# Shaping a minibinder for the DnaA helix-turn-helix

The target is the helix-turn-helix region of a DnaA protein from *Bosea lathyri*. The site is mostly helical, with a small hydrophobic patch among charged side chains.

Target sequence: MGLQVNARLQHEIALMAARFRVEPEDIVGRSRLRMAGKARRAVWSRLVTRYPGGAFGIAALAQMFDRTPEAIRRGIEHHRSKRKYWKRPKTRKGKPS

The starting minibinder, 86 residues long: MSEEEYEEYYRALGFDSEEELDEFLRENGFEGGEILEEYKREHEEKLRRLEASGDDSPRNRRRISNTQKVINILQNLIRILRYRAQ

Structure prediction before any mutation:
């Protein structure tokens, strides 16, 4: 695993840790906290989508996260199915700040 | 900070547009910044403990690096909120 790929992995973990208000260790490990699971699946989905070309393919993610490839694939599918049901909330334009 | 620097800043955080950044901040309740400041302080304290442990193992080096990256992300988000509040 090259230094650039590892840096991108750590960046996405840090971003999703901030987004879901969990610790990076909860994302990297096997925490069963609901928000940690959501964050982890989001990390997997973002990496596969944003970095095509195999550096973050299913097999690579499985090795990085100590999971089976099937678990990674199911997690990504689970994350994407939740986004299919997302609707834009009814909001007026906010004031710029 | 200029608008060009601001755009470079949020793109470095992994947001492809200001709209994506706005949605992220709103969805997570980060508009006030207090949660980010608190989370950053918690990670700074954790970093001090990891560095003071005397543990030079590869695992502990990764923990230190990961904690530093979260702190940097949080500081960058705080800077964005301060810029937008002006």
């Amino acid at each position: 695993m090259g230094l650039q790929v590892n840096a991108r992995l750590q960046h996405e973990i840090a971003l999703m840790a901030a987004r879901f208000r969990v610790e990076p260790e909860d994302i990297v490990g096997r925490s069963r906290l609901r928000m940690a699971g959501k964050a982890r699946r989001a990390v997997w989905s973002r990496l596969v989508t944003r970095y095509p070309g195999g550096a973050f393919g299913i097999a690579a993610l499985a090795q990085m996260f100590d999971r089976t490839p099937e678990a990674i694939r199911r997690g990504i599918e689970h994350h994407r199915s939740k986004r299919k049901y997302w609707k834009r909330p009814k909001t007026r334009k906010g004031k710029p700040s | 900070m200029s608008e060009e620097e601001y755009e470079e800043y949020y793109r470095a955080l992994g947001f492809d547009s200001e709209e994506e950044l706005d949605e992220f901040l709103r969805e997570n309740g980060f508009e006030g910044g207090e949660i980010l400041e608190e989370y950053k302080r918690e990670h700074e304290e954790k970093l001090r403990r990891l560095e003071a442990s005397g543990d030079d193992s590869p695992r502990n080096r990764r923990r230190i690096s990961n904690t530093q990256k979260v702190i940097n992300i949080l500081q960058n988000l705080i800077r964005i909120l301060r810029y937008r509040a002006q």

All structures here are generated by a model, and all binding effects are predicted from them rather than measured. Each variant is built on the best design so far, the incumbent, and compared with it. Target residues are labelled as such; all others belong to the binder.

## Around the hydrophobic patch

Upon D16N+L74F, the complex is predicted to form about as readily. The pose shifts, and loop residue 16 trades its salt bridge with target Arg50 for a hydrogen bond to target Arg8. On helix 4, Phe74 rests against target Ala18, which leucine only grazed. New salt bridges elsewhere may offset the loss. The starting design stays.

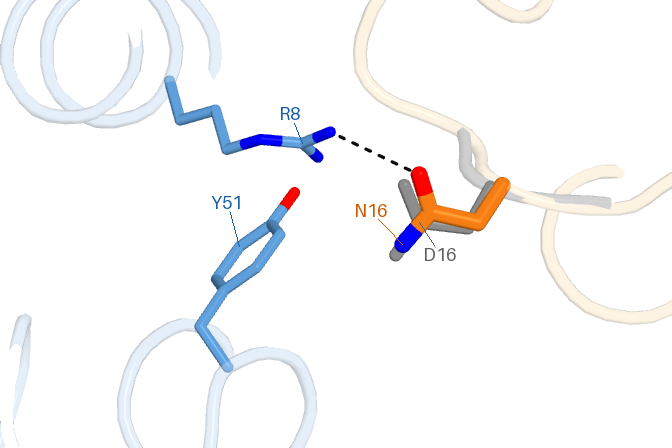
D16N near target Arg8 and Tyr51, with the old side chain gray, the new one orange and target residues blue. The close-ups each come from a single predicted structure, whose polar contacts are dashed; the discussion ignores those that don't recur across predictions.

F24V moves predicted binding essentially nowhere. Phe24, on helix 2, lies against target Leu15 and Arg19, whereas the smaller valine only skims the surface. Leu74 settles onto target Ala18, perhaps compensating. The mutation is not kept.

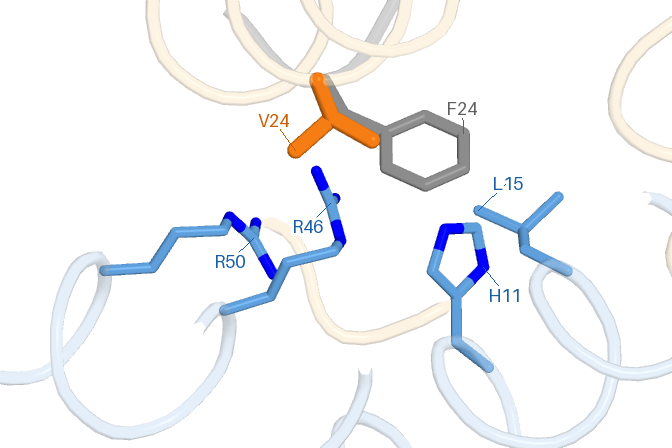
F24V with target His11, Leu15, Arg46 and Arg50.

Against the incumbent, F24I+R84Y is predicted to bind more weakly. It removes the ring that covers target Leu15 and changes a helix 4 residue with no lasting target contact. The model cannot place this variant reliably, so the cause is unclear, and both mutations are dropped.

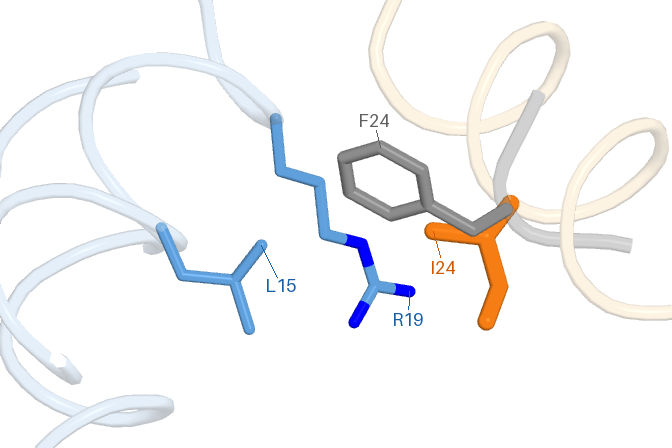
F24I laid onto the earlier pose, with target Leu15 and Arg19.

Per the model, F24Y+F30L probably leaves affinity about the same. Tyrosine preserves the ring at 24, while leucine replaces a loop aromatic lying against target Ala18 and Arg19. The pose is too uncertain to show what either does, and the incumbent stands.

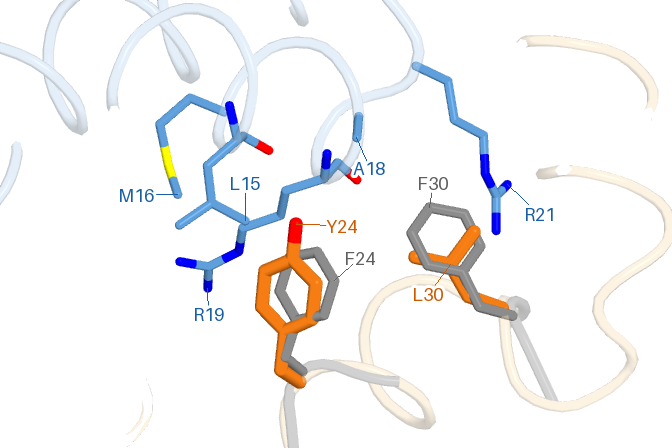
F24Y+F30L laid onto the earlier pose, near target Leu15, Ala18 and Arg19.

## Helix 3 and the target's glutamates

In the H43K variant, the binder's predicted hold on the target is much stronger. His43 hardly reaches target Glu23, but lysine, longer and reliably positive, forms a salt bridge with it, the likely source of the gain. Phe24 also meets target Ala18, and Asn28 hydrogen-bonds to the backbone of target Arg19. This becomes the incumbent.

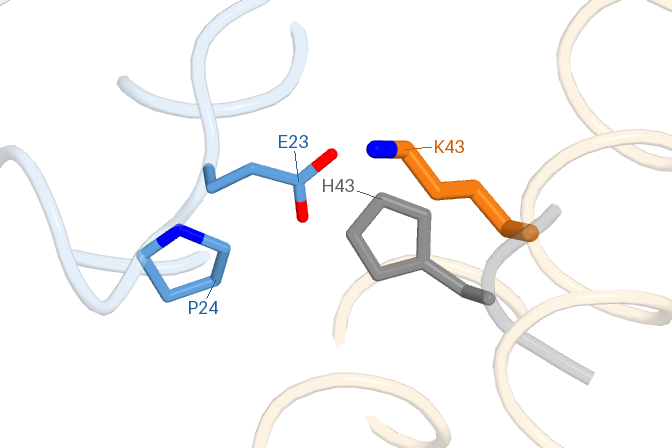
H43K with target Glu23 and Pro24.

For predicted binding, K46R is very harmful. One turn along helix 3, arginine makes the same salt bridges to target Glu23 and Glu25 as lysine, so local contacts do not explain the drop. The new Phe24 and Asn28 contacts disappear, suggesting that the bulkier group may disturb how the binder sits. Lys46 stays.

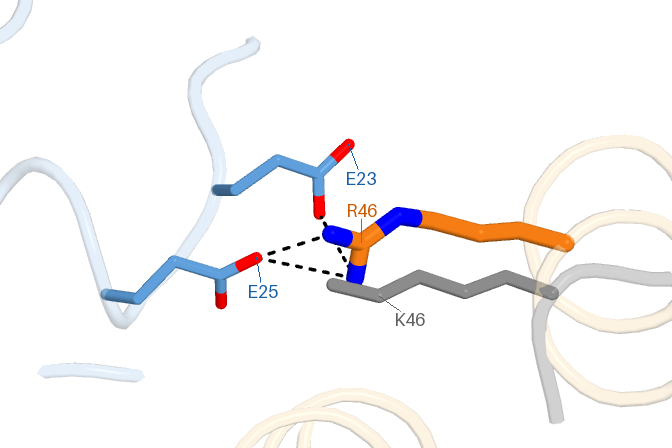
K46R with target Glu23 and Glu25.

## The surface around target His11 and Leu15

Upon L13F+E20D, the complex is predicted to form far less readily. On helix 1, Phe13 keeps leucine's backbone hydrogen bond to target His11 and adds side-chain contact. On helix 2, the shortened acid at 20 switches its salt bridge from target Arg46 to Arg50. Either change could be responsible, and neither is kept.

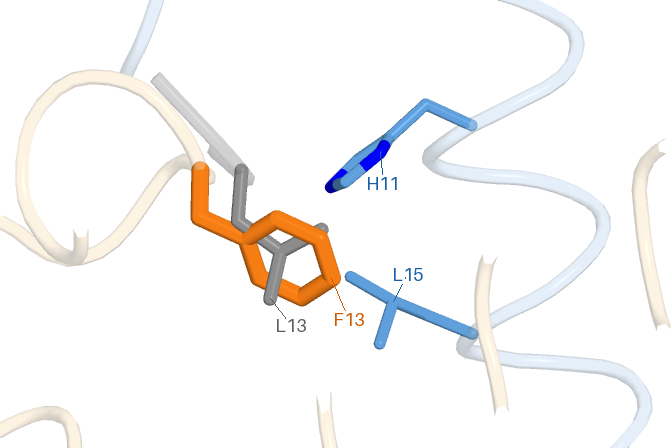
L13F with target His11 and Leu15.

I73V pushes predicted binding sharply downward. Valine on helix 4 still meets target Ala14 and Leu15, but with one carbon fewer it probably fills the space less snugly. Phe24 also leaves target Ala18, and Asn28 loses its hydrogen bond. Ile73 stays.

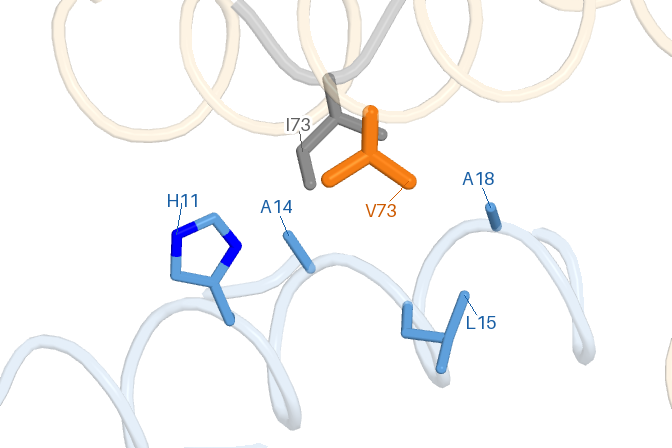
I73V with target His11, Ala14, Leu15 and Ala18.

Against the incumbent, L13A is predicted to bind much more weakly. The backbone hydrogen bond to target His11 survives, although Asn28 loses its bond to target Arg19. The contacts at 13 offer no explanation; leucine may help position helix 1. The mutation is dropped.

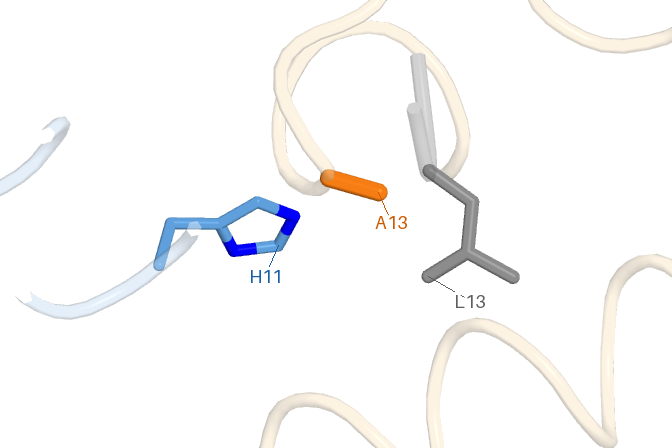
L13A with target His11.

Per the model, F24R+I73M probably lowers affinity greatly. It puts a positive charge where a ring lay against target Leu15, Ala18 and Arg19, and a flexible chain where branched isoleucine met target Ala14 and Leu15. Both could plausibly hurt, but no dependable pose emerges and their effects cannot be separated. The incumbent stands.

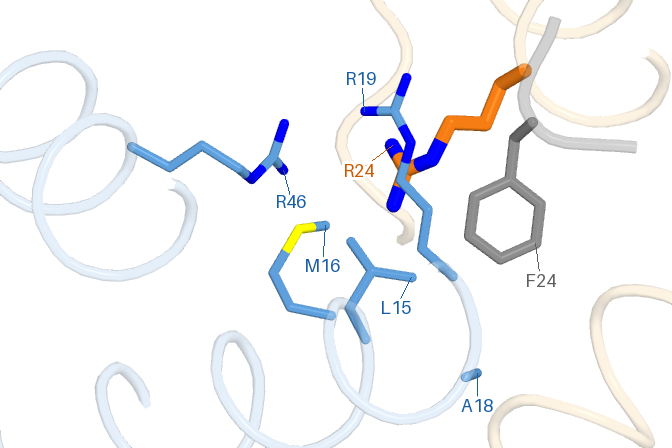
F24R laid onto the earlier pose, with target Leu15, Ala18, Arg19 and Arg46.

## Helix 4 beside target Gln10

In the N66Q+K69R variant, the predicted hold is stronger. Asn66 only leaned on target Pro24; the longer glutamine keeps that contact and hydrogen-bonds to both the backbone and side chain of target Gln10. Arg69 rests on target Gln10 as lysine did. The added bonds are a plausible cause, but neither mutation is tested alone, and both pass into the new incumbent.

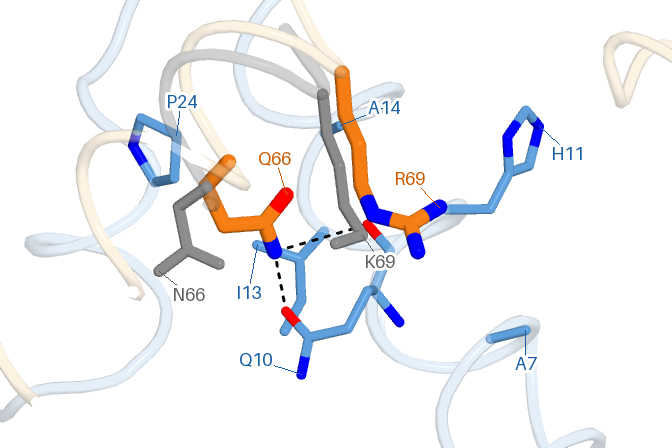
N66Q+K69R with target Gln10, Ala14 and Pro24.

## Helix 1 beside target His11

For predicted binding, L13A on this incumbent is very harmful. The pose shifts, and the backbone at 13 bonds to target Arg19 instead of His11. Glu27 and Asn28 lose their polar links to target Arg19. This fits the idea that leucine helps seat the binder, and Leu13 stays.

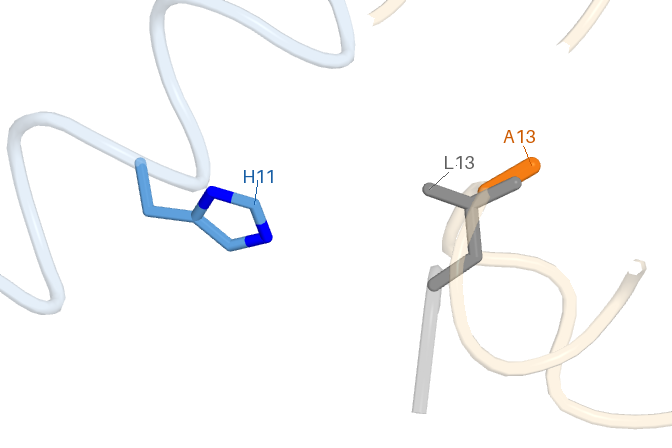
L13A in the N66Q+K69R background, with target His11.

Upon A12Y, the complex is predicted to form far less readily. Tyrosine, like alanine, only brushes target His11, so its bulk buys no real contact. Elsewhere Phe24 leaves target Leu15 and Glu27 loses its salt bridge to target Arg19, suggesting an indirect disturbance. Ala12 stays.

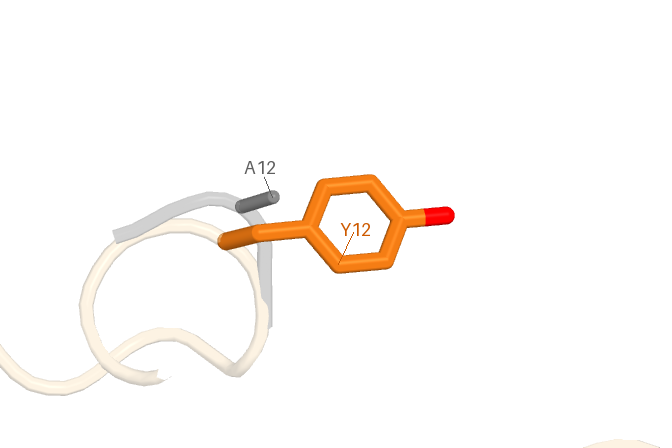
A12Y, with no target residue close enough to be drawn.

## Helix 2, its following loop and the target's basic face

E20A+F30A drives predicted binding steeply downward. It removes the acid paired with target Arg46 and a ring that by now only grazes target Ala18 and Arg21. The lost charge may matter, or Phe30 may support the binder's fold, but the pose is too doubtful to say. Neither mutation is kept.

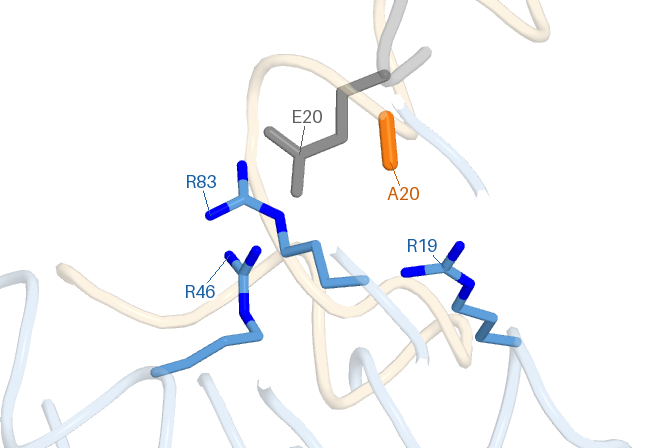
E20A laid onto the earlier pose, with target Arg19, Arg46 and Arg83.

Against the incumbent, N28D is predicted to bind more strongly. Asparagine in this loop contacted target Arg19 and Arg21. In a shifted pose, aspartate instead forms salt bridges with target Arg34 and Lys38, while Phe24 moves off target Ala18 and onto target Met16. Matching an acid to this positive patch probably outweighs the lost contacts. This becomes the incumbent.

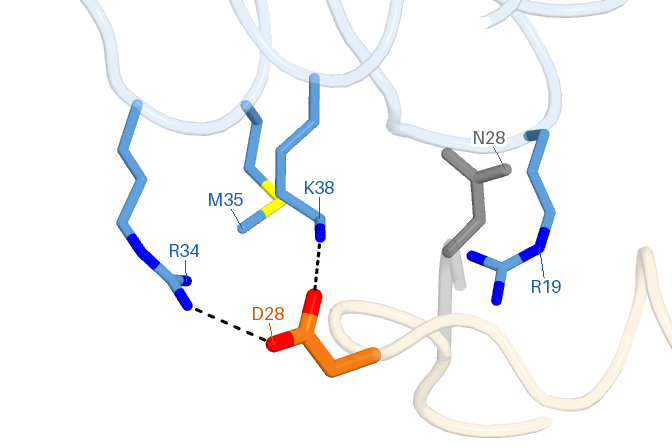
N28D with target Arg19, Arg34, Met35 and Lys38.

Per the model, F24L probably lowers affinity. Phenylalanine spans target Leu15, Met16 and Arg19, whereas leucine, in a different pose, meets target Glu12 and Leu15. Its backbone hydrogen bond also moves from target Arg19 to Arg46. Since valine was tolerated in the starting design, the ring's value may depend on the surrounding interface. Phe24 stays.

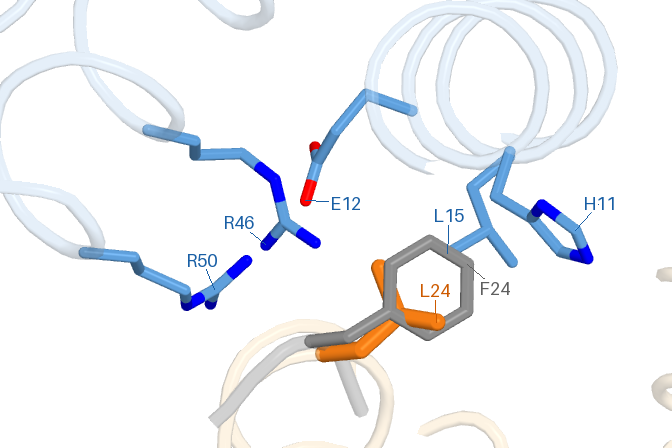
F24L with target Glu12, Leu15 and Arg46.

In the E23D variant, the predicted hold is about unchanged. The shorter acid on helix 2 gives up glutamate's salt bridge to target Arg83 and only skims that residue and target Trp86. The bridge apparently contributes little, and the incumbent keeps Glu23.

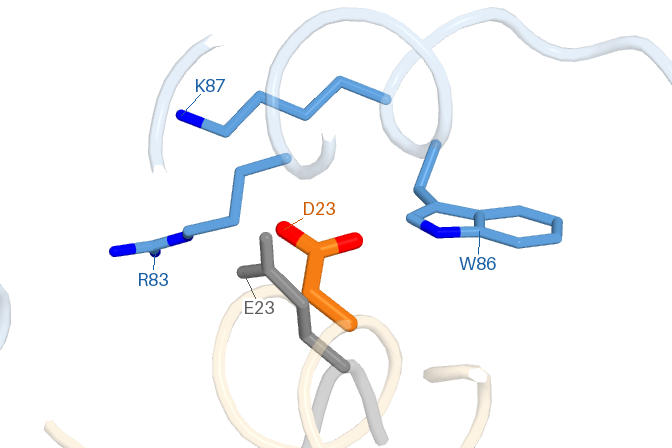
E23D with target Arg83, Trp86 and Lys87.

For predicted binding, D28E makes little difference. Glutamate keeps the salt bridge to target Arg34 but not the one to target Lys38, suggesting that charge matters more here than exact length. Asp28 stays.

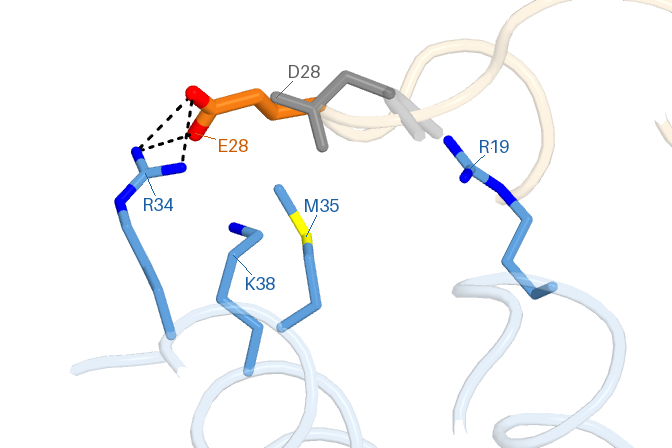
D28E with target Arg19, Arg34, Met35 and Lys38.

## What the target asks of a binder

The best design carries N28D+H43K+N66Q+K69R. It is predicted to bind far better than the start, and its interface is modelled with confidence.

Final sequence: MSEEEYEEYYRALGFDSEEELDEFLREDGFEGGEILEEYKREKEEKLRRLEASGDDSPRNRRRISQTQRVINILQNLIRILRYRAQ

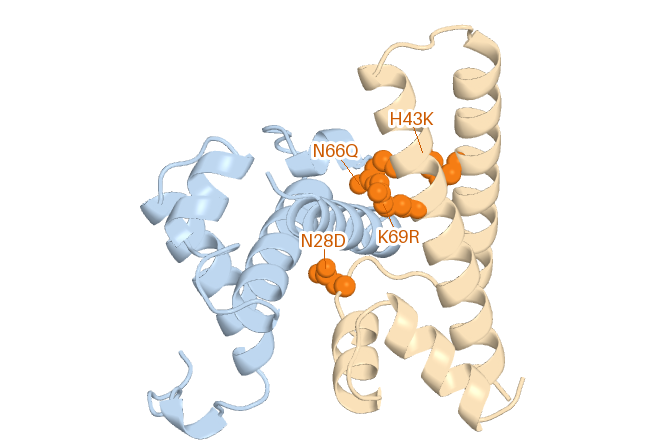
The final complex, with the target pale blue, the binder pale orange and side chains that differ from the start as orange spheres.

The predictions favor a hydrophobic center with matched charges around it. Phe24 and Ile73 cover the patch around target Leu15, supported by Phe15, Val70 and Leu74. Lysines at 43 and 46 suit target Glu23 and Glu25. An acid of either length at 28 suits the basic patch at target Arg34, while Asp16 and Glu20 face target Arg46 and Arg50, although those two acids are never changed alone. Gln66 and Arg69 are favored as a pair beside target Gln10.

The predictions disfavor shrinking Leu13 to alanine or Ile73 to valine, putting a bulky tyrosine at 12, and replacing Phe24 with leucine once the acid at 28 is in place. They also disfavor arginine at 46: even a swap that preserves charge and local contacts can weaken modelled binding.